# Side-chain requirements of a minibinder against orotate phosphoribosyltransferase

Burying a polar protein surface strips water from its charges and amides, a cost that a binder must repay through hydrogen bonds and close packing. The site considered here, a stretch of helices and loops on *Dichelobacter nodosus* orotate phosphoribosyltransferase, poses this problem for a 90-residue minibinder. All structures and binding outcomes are computed, not measured.

Target: MLAVYQTRFLEAALAADALKFGEFTLKSGRHSPYFFNAAAFCNGKLLSVMTEAYAAVIAELHETCAIDVLFGPAYKGIPLVAGIAQALFHRYDINLAWAFNRKETKTHGEGGNIVGASVAGKKVLLVDDVLTAGTAVRQSLALLAQEQAMPVGLVIALDRQEKVGDSNLSALKQFSVENQLQTRAIITLDDLMTFVKESGKPAVLEKMQAYRKIYGISEAD

Starting binder: QARPLTARELYWAQGYYFYRAENEDDEEEQAAILDEFLRILVERVDSIALLERILEIAQGYAMEAEDEQYEKALKPLIEKLRAVIAERRQ

Backbone model:
Amino acid sequence: MLAVYQTRFLEAALAADALKFGEFTLKSGRHSPYFFNAAAFCNGKLLSVMTEAYAAVIAELHETCAIDVLFGPAYKGIPLVAGIAQALFHRYDINLAWAFNRKETKTHGEGGNIVGASVAGKKVLLVDDVLTAGTAVRQSLALLAQEQAMPVGLVIALDRQEKVGDSNLSALKQFSVENQLQTRAIITLDDLMTFVKESGKPAVLEKMQAYRKIYGISEAD
Amino acid sequence: QARPLTARELYWAQGYYFYRAENEDDEEEQAAILDEFLRILVERVDSIALLERILEIAQGYAMEAEDEQYEKALKPLIEKLRAVIAERRQ
Repeated sequence: MLAVYQTRFLEAALAADALKFGEFTLKSGRHSPYFFNAAAFCNGKLLSVMTEAYAAVIAELHETCAIDVLFGPAYKGIPLVAGIAQALFHRYDINLAWAFNRKETKTHGEGGNIVGASVAGKKVLLVDDVLTAGTAVRQSLALLAQEQAMPVGLVIALDRQEKVGDSNLSALKQFSVENQLQTRAIITLDDLMTFVKESGKPAVLEKMQAYRKIYGISEAD
Repeated sequence: QARPLTARELYWAQGYYFYRAENEDDEEEQAAILDEFLRILVERVDSIALLERILEIAQGYAMEAEDEQYEKALKPLIEKLRAVIAERRQ
């Protein structure tokens, strides 16, 4: 049911307090029964577990989707993308280039803000921790287009599978449709609920089921 | 008298203009960048559904903004775009 990398990722997230169960008020105003903060993956062991999970997803995606360069939006994506590239090589013998952006502090020079491997004419996979409004990722797509790159997809850590605005689409699904890109997550809400069920926490599972009934996307998506 | 933007061109344009605005320190120039984008929305986007989607994206950017100057600059754009959408629905 859950893949080994998913179980390892969730166990590490709990141990690091990156994943918590309880009552949380999100920036959207919703009262969530869980909270996820990838910034808590902030030592070598935790980063290794996280980047190995991304590498597993990306290695699978790479079987059907050619990828030349991994791209990490600043700032959080920079250490993430470097660690993922290393994990892909170490675990899968897949040697991808990587790049990231720098943030501008001036009103000109917009076209030269990509650092690392050249992206011109390259198939680029973006990585990020979560996708809400998608500020960093959407801006990265604009920079990549300016540099004549060919974005092919986005991989994130957690897809909450919640409706956005008046649509029946999650943020990740909206992003996929709008940009015509493949998208994947290490963990979906459904995966998280499977983990909670298998961990023998029926009170937490009931709260999550109630939350999904209110805010979750339709399974018929 | 330019042709309407496609949805793809629009999503690229919004990423570009919001990126420029977020990274602009000068308050007047930041507002000018956002005003230019609003003018493009008014002149080159026919679909009310697309304008509503850009409004949702901009509202999300305001919610995620870490810089108070940028958050403040986004509010007039959001208000004006909401008014444009309301006018077109009449």

Each design is compared with the parent, the best design so far. Edited residues belong to the binder, and the residues they contact belong to the target.

## 1. W12->R/Y61->F/A83->G

W12, Y61 and A83 lie in helices 1, 3 and 4 of the starting binder, which has no reliable placement on the target. The predicted consequence of these edits is greatly strengthened binding, and the design becomes the parent.

R12 packs against L141 and A145 and hydrogen-bonds to N179, while F61 rests on T135, R138 and Q139. G83 makes no consistent contact. Arginine's aliphatic stem and polar tip plausibly suit its mixed surroundings, although no edit can be credited alone.

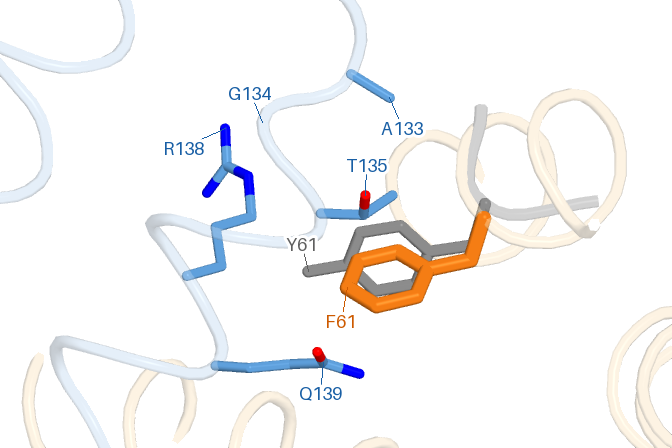
Y61->F beside target T135, R138 and Q139, with the old side chain gray, the new one orange and target residues blue. Only one of the repeated predictions is pictured each time, with dashes for its possible hydrogen bonds; the text goes by what most predictions agree on, which may be fewer bonds.

## 2. R8->I/R12->Y

In helix 1, R8 grazes Q180, and R12 contacts L141, A145 and N179. In the model, this pair seems highly unfavorable to binding, and the parent stays. No dependable pose remains, perhaps because a rigid ring cannot reproduce arginine's flexible reach to N179.

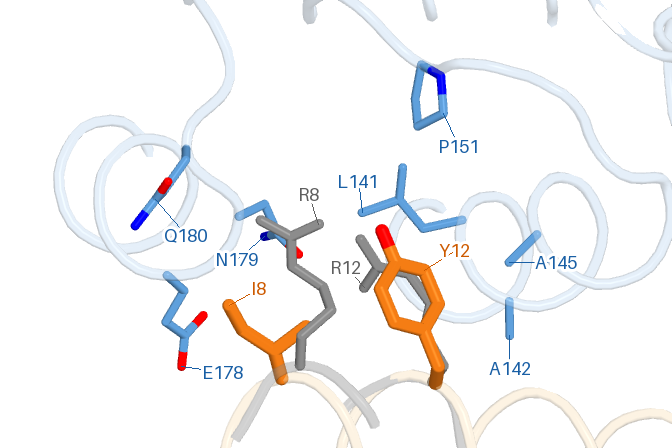
R12->Y/R8->I near target L141, A145, N179 and Q180.

## 3. Q14->A/Y16->A/Y19->R

Along helix 1, Q14 brushes R138 and Y16 lies against Q146. Y19 packs on N113, Q139 and L143 and hydrogen-bonds to the R102 backbone. With these edits, the binder may well bind far less avidly, by prediction, and they are dropped. The pose becomes uncertain, possibly through lost packing and a charge placed beside L143.

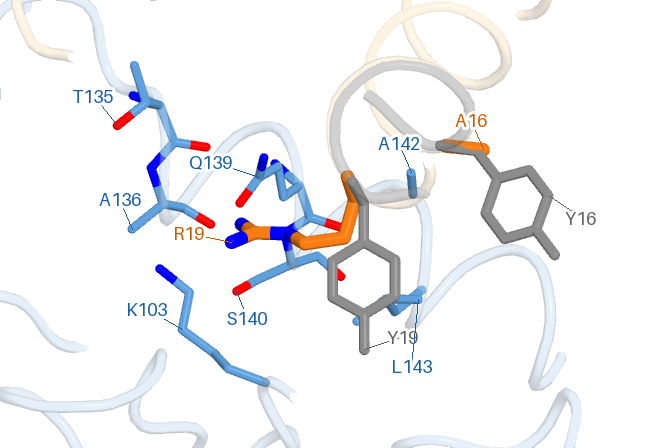
Y19->R/Y16->A, overlaid on the parent's pose, near target Q139, A142 and L143.

## 4. R8->Y/R12->L/E24->D

R8 and loop residue E24 lightly touch Q180 and K106, respectively, while R12 spans L141, A145 and N179. The computed consequence is greatly weakened binding, with no settled pose, so the parent stands. Leucine could supply nonpolar packing but not the hydrogen bond to N179, which may matter.

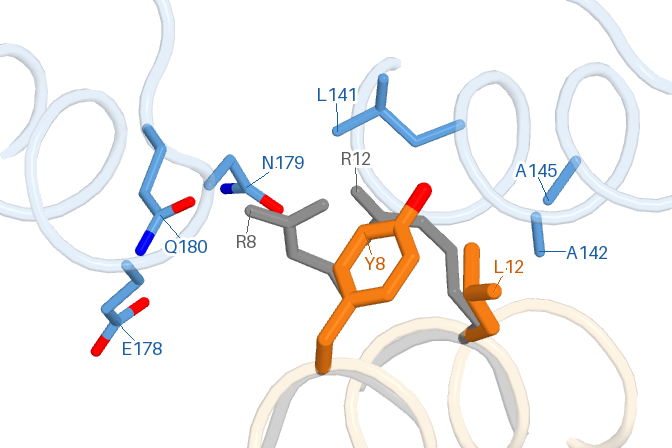
R12->L/R8->Y, overlaid on the parent's pose, near target L141, A145 and N179.

## 5. R12->N/Y19->W/F61->Y

These edits alter R12 beside L141 and N179, Y19 beside L143, and F61 on T135, R138 and Q139. The combination is predicted to be strongly unfavorable and is discarded. Placement is unreliable: asparagine may be too short, tryptophan too bulky, or the added hydroxyl hard to accommodate.

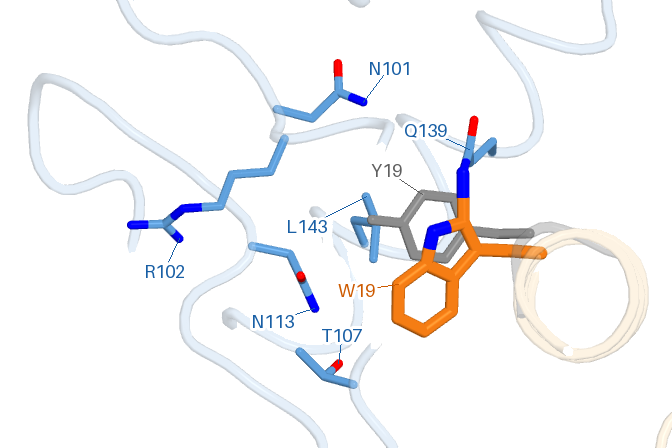
Y19->W near target R102, N113, Q139 and L143.

## 6. Q14->M/Y16->F/R53->L

Q14 skims R138, and Y16 meets Q146. In helix 3, R53 packs against Q174 and E178, hydrogen-bonding to the first and forming a salt bridge with the second, despite the nearby positive charge of R138. With these edits, modelled binding is far less avid, and the parent is kept. The pose is lost, plausibly because leucine makes neither polar interaction.

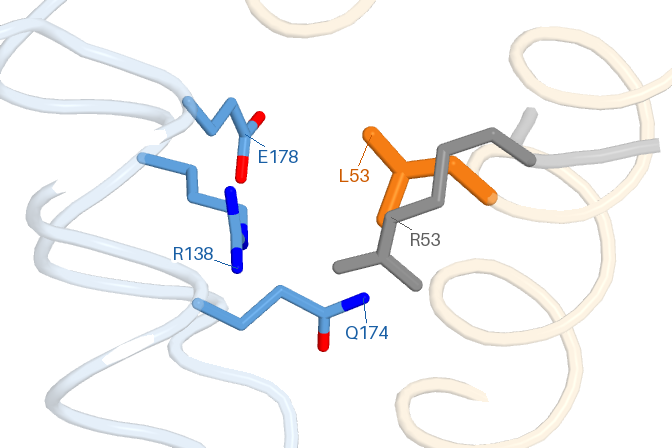
R53->L near target R138, Q174 and E178.

## 7. R8->L/R53->Y/I57->A

R8 grazes Q180, R53 engages Q174 and E178, and I57 in helix 3 packs on R138. The expected consequence is much weaker binding, so the edits are set aside. No clear pose emerges. Helix 3 gives up both a charge and nonpolar bulk, either of which could be responsible.

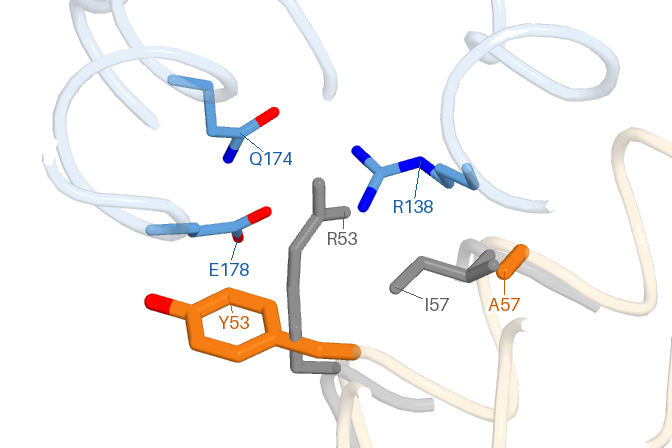
R53->Y/I57->A, overlaid on the parent's pose, near target R138, Q174 and E178.

## 8. Q14->W/E64->N

Q14 has only glancing contact with R138. E64 in helix 3 hydrogen-bonds to T132, T135 and the A133 backbone, and packs against the latter two residues. The pair seems very unfavorable to predicted binding and is not retained. Docking is uncertain, perhaps because the shorter, neutral asparagine cannot replace a carboxylate among several hydrogen-bond donors.

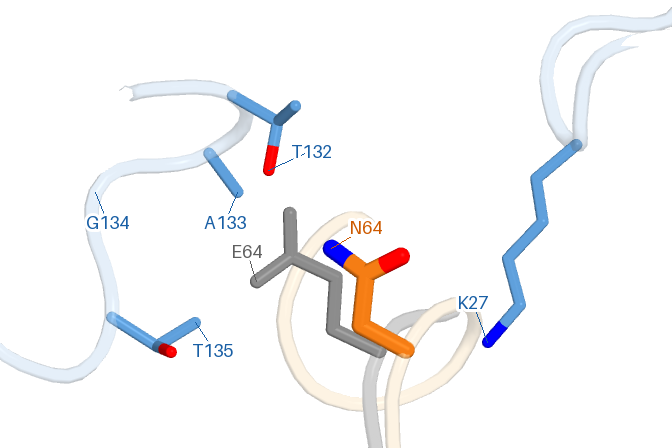
E64->N, overlaid on the parent's pose, near target T132, A133 and T135.

## 9. Y11->R/R12->Q/Y70->L

Y11 in helix 1 lies on E178, R12 reaches L141, A145 and N179, and Y70 in helix 4 brushes Q139. With these edits, the binder is expected to bind far less avidly, leaving the parent in place. There is no reliable pose. Glutamine can hydrogen-bond, so arginine's length or charge may also count at position 12.

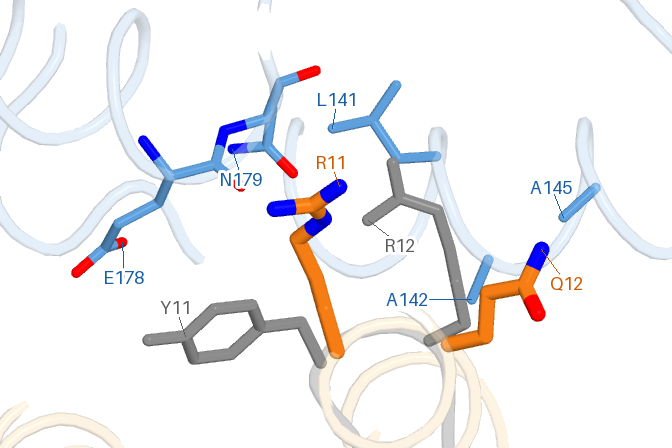
R12->Q/Y11->R, overlaid on the parent's pose, near target L141, E178 and N179.

## 10. Y16->D/N23->Y/D25->T

Y16 contacts Q146, N23 in helix 1 packs on K103 and E104, and loop residue D25 skims T105. The modelled consequence is sharply weakened binding, and the design is dropped. It has no settled placement, possibly because Y16 loses its ring or a new ring crowds the target loop.

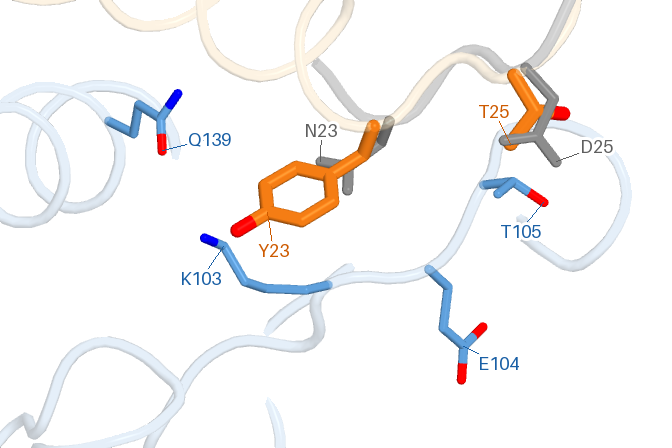
N23->Y/D25->T, overlaid on the parent's pose, near target K103, E104 and T105.

## 11. Y16->H/Y19->R/R53->M

Y16 rests on Q146, Y19 contacts R102, N113, Q139 and L143, and R53 pairs with E178. These edits appear highly unfavorable in the prediction, and the parent remains. The pose is again uncertain. Methionine offers flexibility without a salt bridge, but the tyrosine replacements could equally contribute.

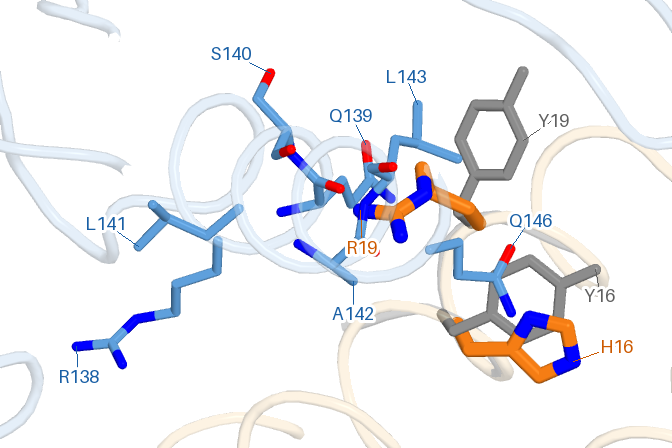
Y19->R/Y16->H, overlaid on the parent's pose, near target Q139, L143 and Q146.

## 12. Y11->W/Y19->A/E64->L

Y11 packs on E178, Y19 lies against Q139 and L143, and E64 bonds to T132, A133 and T135. With these edits, computed binding is far less avid, and none is kept. No dependable pose is found. Leucine cannot accept E64's hydrogen bonds, and alanine probably leaves a gap beside L143.

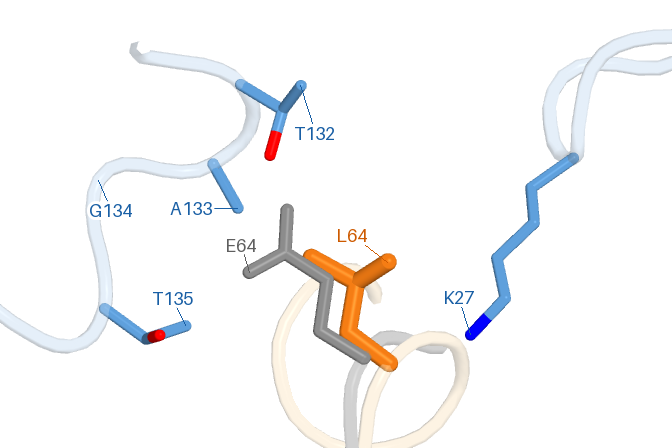
E64->L, overlaid on the parent's pose, near target T132, A133 and T135.

## 13. F18->H/R20->D/D25->K

F18 in helix 1 and D25 only brush Q139 and T105, respectively, and R20, also in helix 1, has no consistent partner. The predicted consequence is greatly weakened binding, with no reliable pose, and the parent stands. These sparse contacts do not explain the loss.

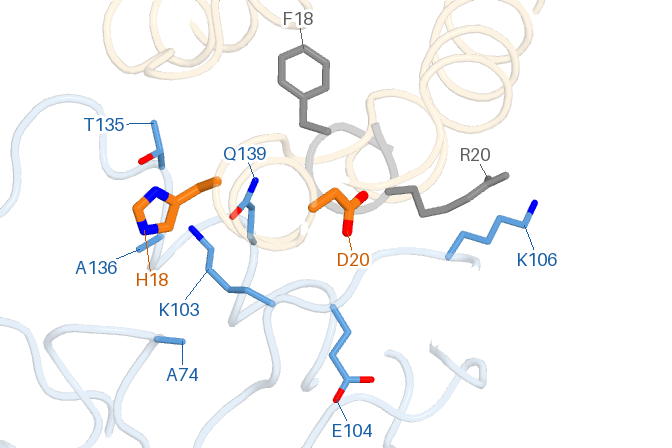
F18->H/R20->D, overlaid on the parent's pose, near target K103, K106 and Q139.

## 14. N23->A/E24->D/R53->Q

N23 meets K103 and E104, E24 grazes K106, and R53 bonds to Q174 and E178. The set seems strongly unfavorable to modelled binding and is discarded. Placement is uncertain. Glutamine is polar but neutral, so the missing salt bridge is again a candidate cause.

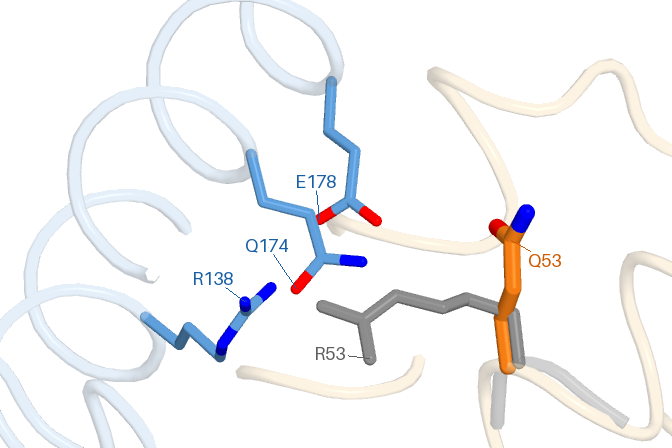
R53->Q, overlaid on the parent's pose, near target R138, Q174 and E178.

## 15. R12->E/N23->I/R53->M

R12 contacts L141, A145 and N179, N23 lies on K103 and E104, and R53 engages Q174 and E178. With these edits, the binder is predicted to bind far less avidly, and the parent is unchanged. The pose disappears, plausibly because both arginines lose their polar interactions.

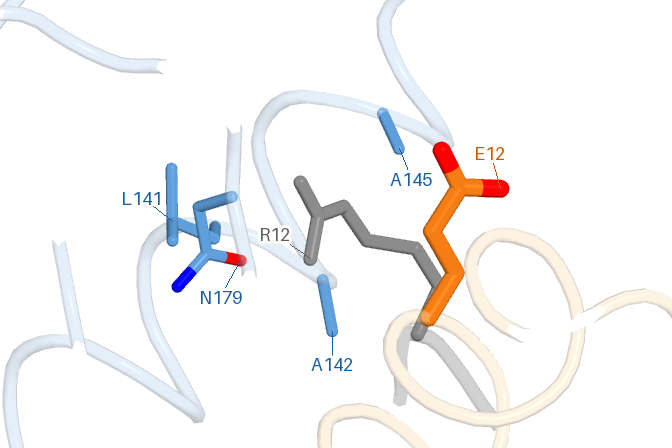
R12->E, overlaid on the parent's pose, near target L141, A145 and N179.

## 16. R8->I/Y19->L/R20->L

R8 skims Q180, and R20 has no regular contact. Y19 bonds to the R102 backbone and packs on N113, Q139 and L143. The computed consequence is strengthened binding, and this design becomes the parent.

I8 packs against N179 and Q180, L19 contacts T105, Q139 and L143, and L20 has no steady partner. The hydrogen bond to R102 is therefore dispensable here, and nonpolar fit may explain the gain, though the edits are not separated. R8->I also appears in design 2, which points toward R12->Y as the liability there.

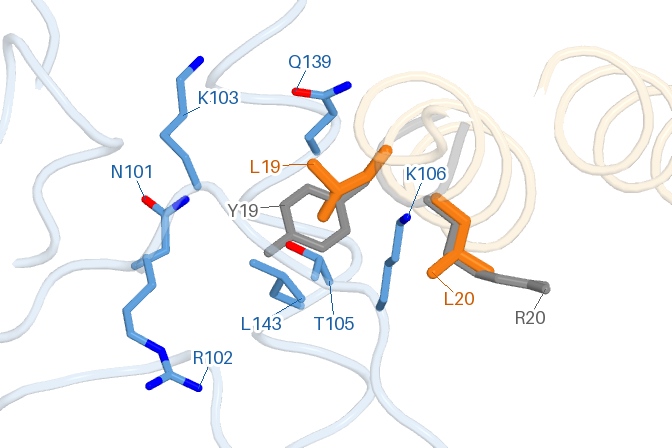
Y19->L/R20->L near target T105, Q139 and L143.

## 17. Y11->F/L19->Y/F61->Y

Y11 packs on E178, L19 on T105, Q139 and L143, and F61 on T135, R138 and Q139. In this parent, the edits seem highly unfavorable to predicted binding and are not kept.

F11 retains E178, and Y19 adds K103 to leucine's partners, but Y61 keeps only T135. The lost packing on R138 and Q139 suggests that a hydroxyl fits poorly at position 61, consistent with the starting binder and design 5.

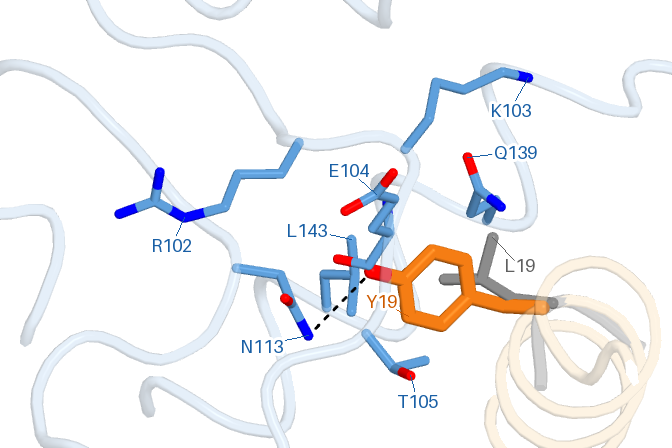
L19->Y near target K103, T105, Q139 and L143.

## 18. F18->M/E27->P

F18 brushes Q139, and E27 in helix 2 has no consistent target contact. With these edits, the binder may well bind more avidly, according to the model, and both are carried forward. M18 still only grazes Q139, and P27 gains no partner, so contacts do not explain the improvement.

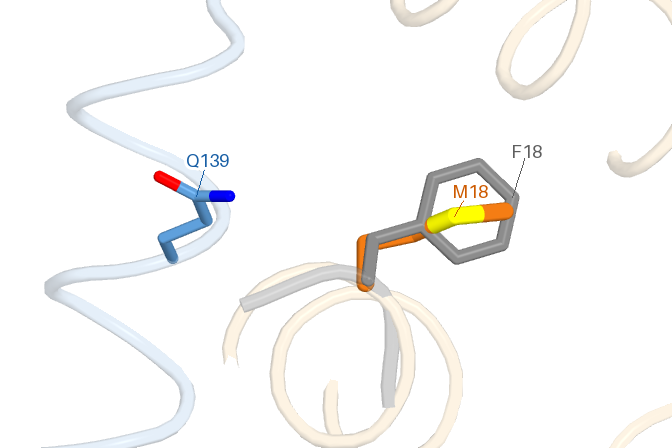
F18->M near target Q139.

## What the predictions favor

Design 18 is the best overall, with a confidently modelled interface and far better predicted binding than the start. It combines the edits of designs 1, 16 and 18.

Final binder: QARPLTAIELYRAQGYYMLLAENEDDPEEQAAILDEFLRILVERVDSIALLERILEIAQGFAMEAEDEQYEKALKPLIEKLRGVIAERRQ

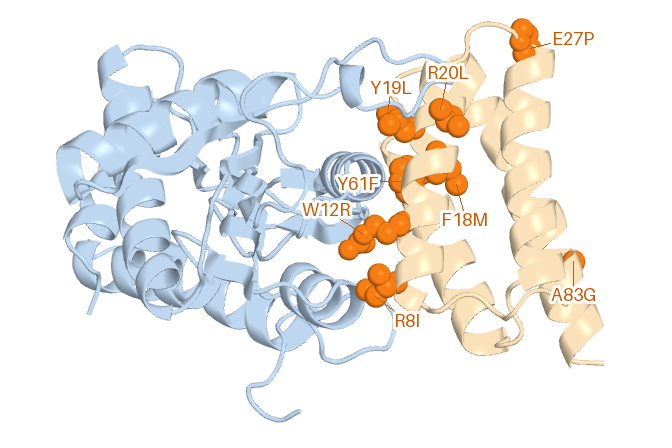
The final complex, with the target pale blue, the binder pale orange and side chains that differ from the start as orange spheres.

Binder helices 1 and 3 carry the interface. The predictions favor three long, charged side chains: R12 across target L141 and A145 to N179, R53 against Q174 and E178, and E64 at T132, A133 and T135. Every design replacing one of them fares far worse, though always alongside other edits.

Between these polar contacts, the models favor nonpolar packing by binder I8 on target N179 and Q180, L19 on Q139, I57 on R138, and F61 on T135, R138 and Q139. The rings of binder Y11 and Y16 cover target E178 and Q146, while binder E22 hydrogen-bonds to Q139 and N23 rests on T105.

With the caveat that no edit is tested alone, the predictions argue against shortening or neutralizing binder positions 12, 53 and 64, adding a hydroxyl at 61, replacing Y16, or placing a charged, very small or very bulky side chain at 19.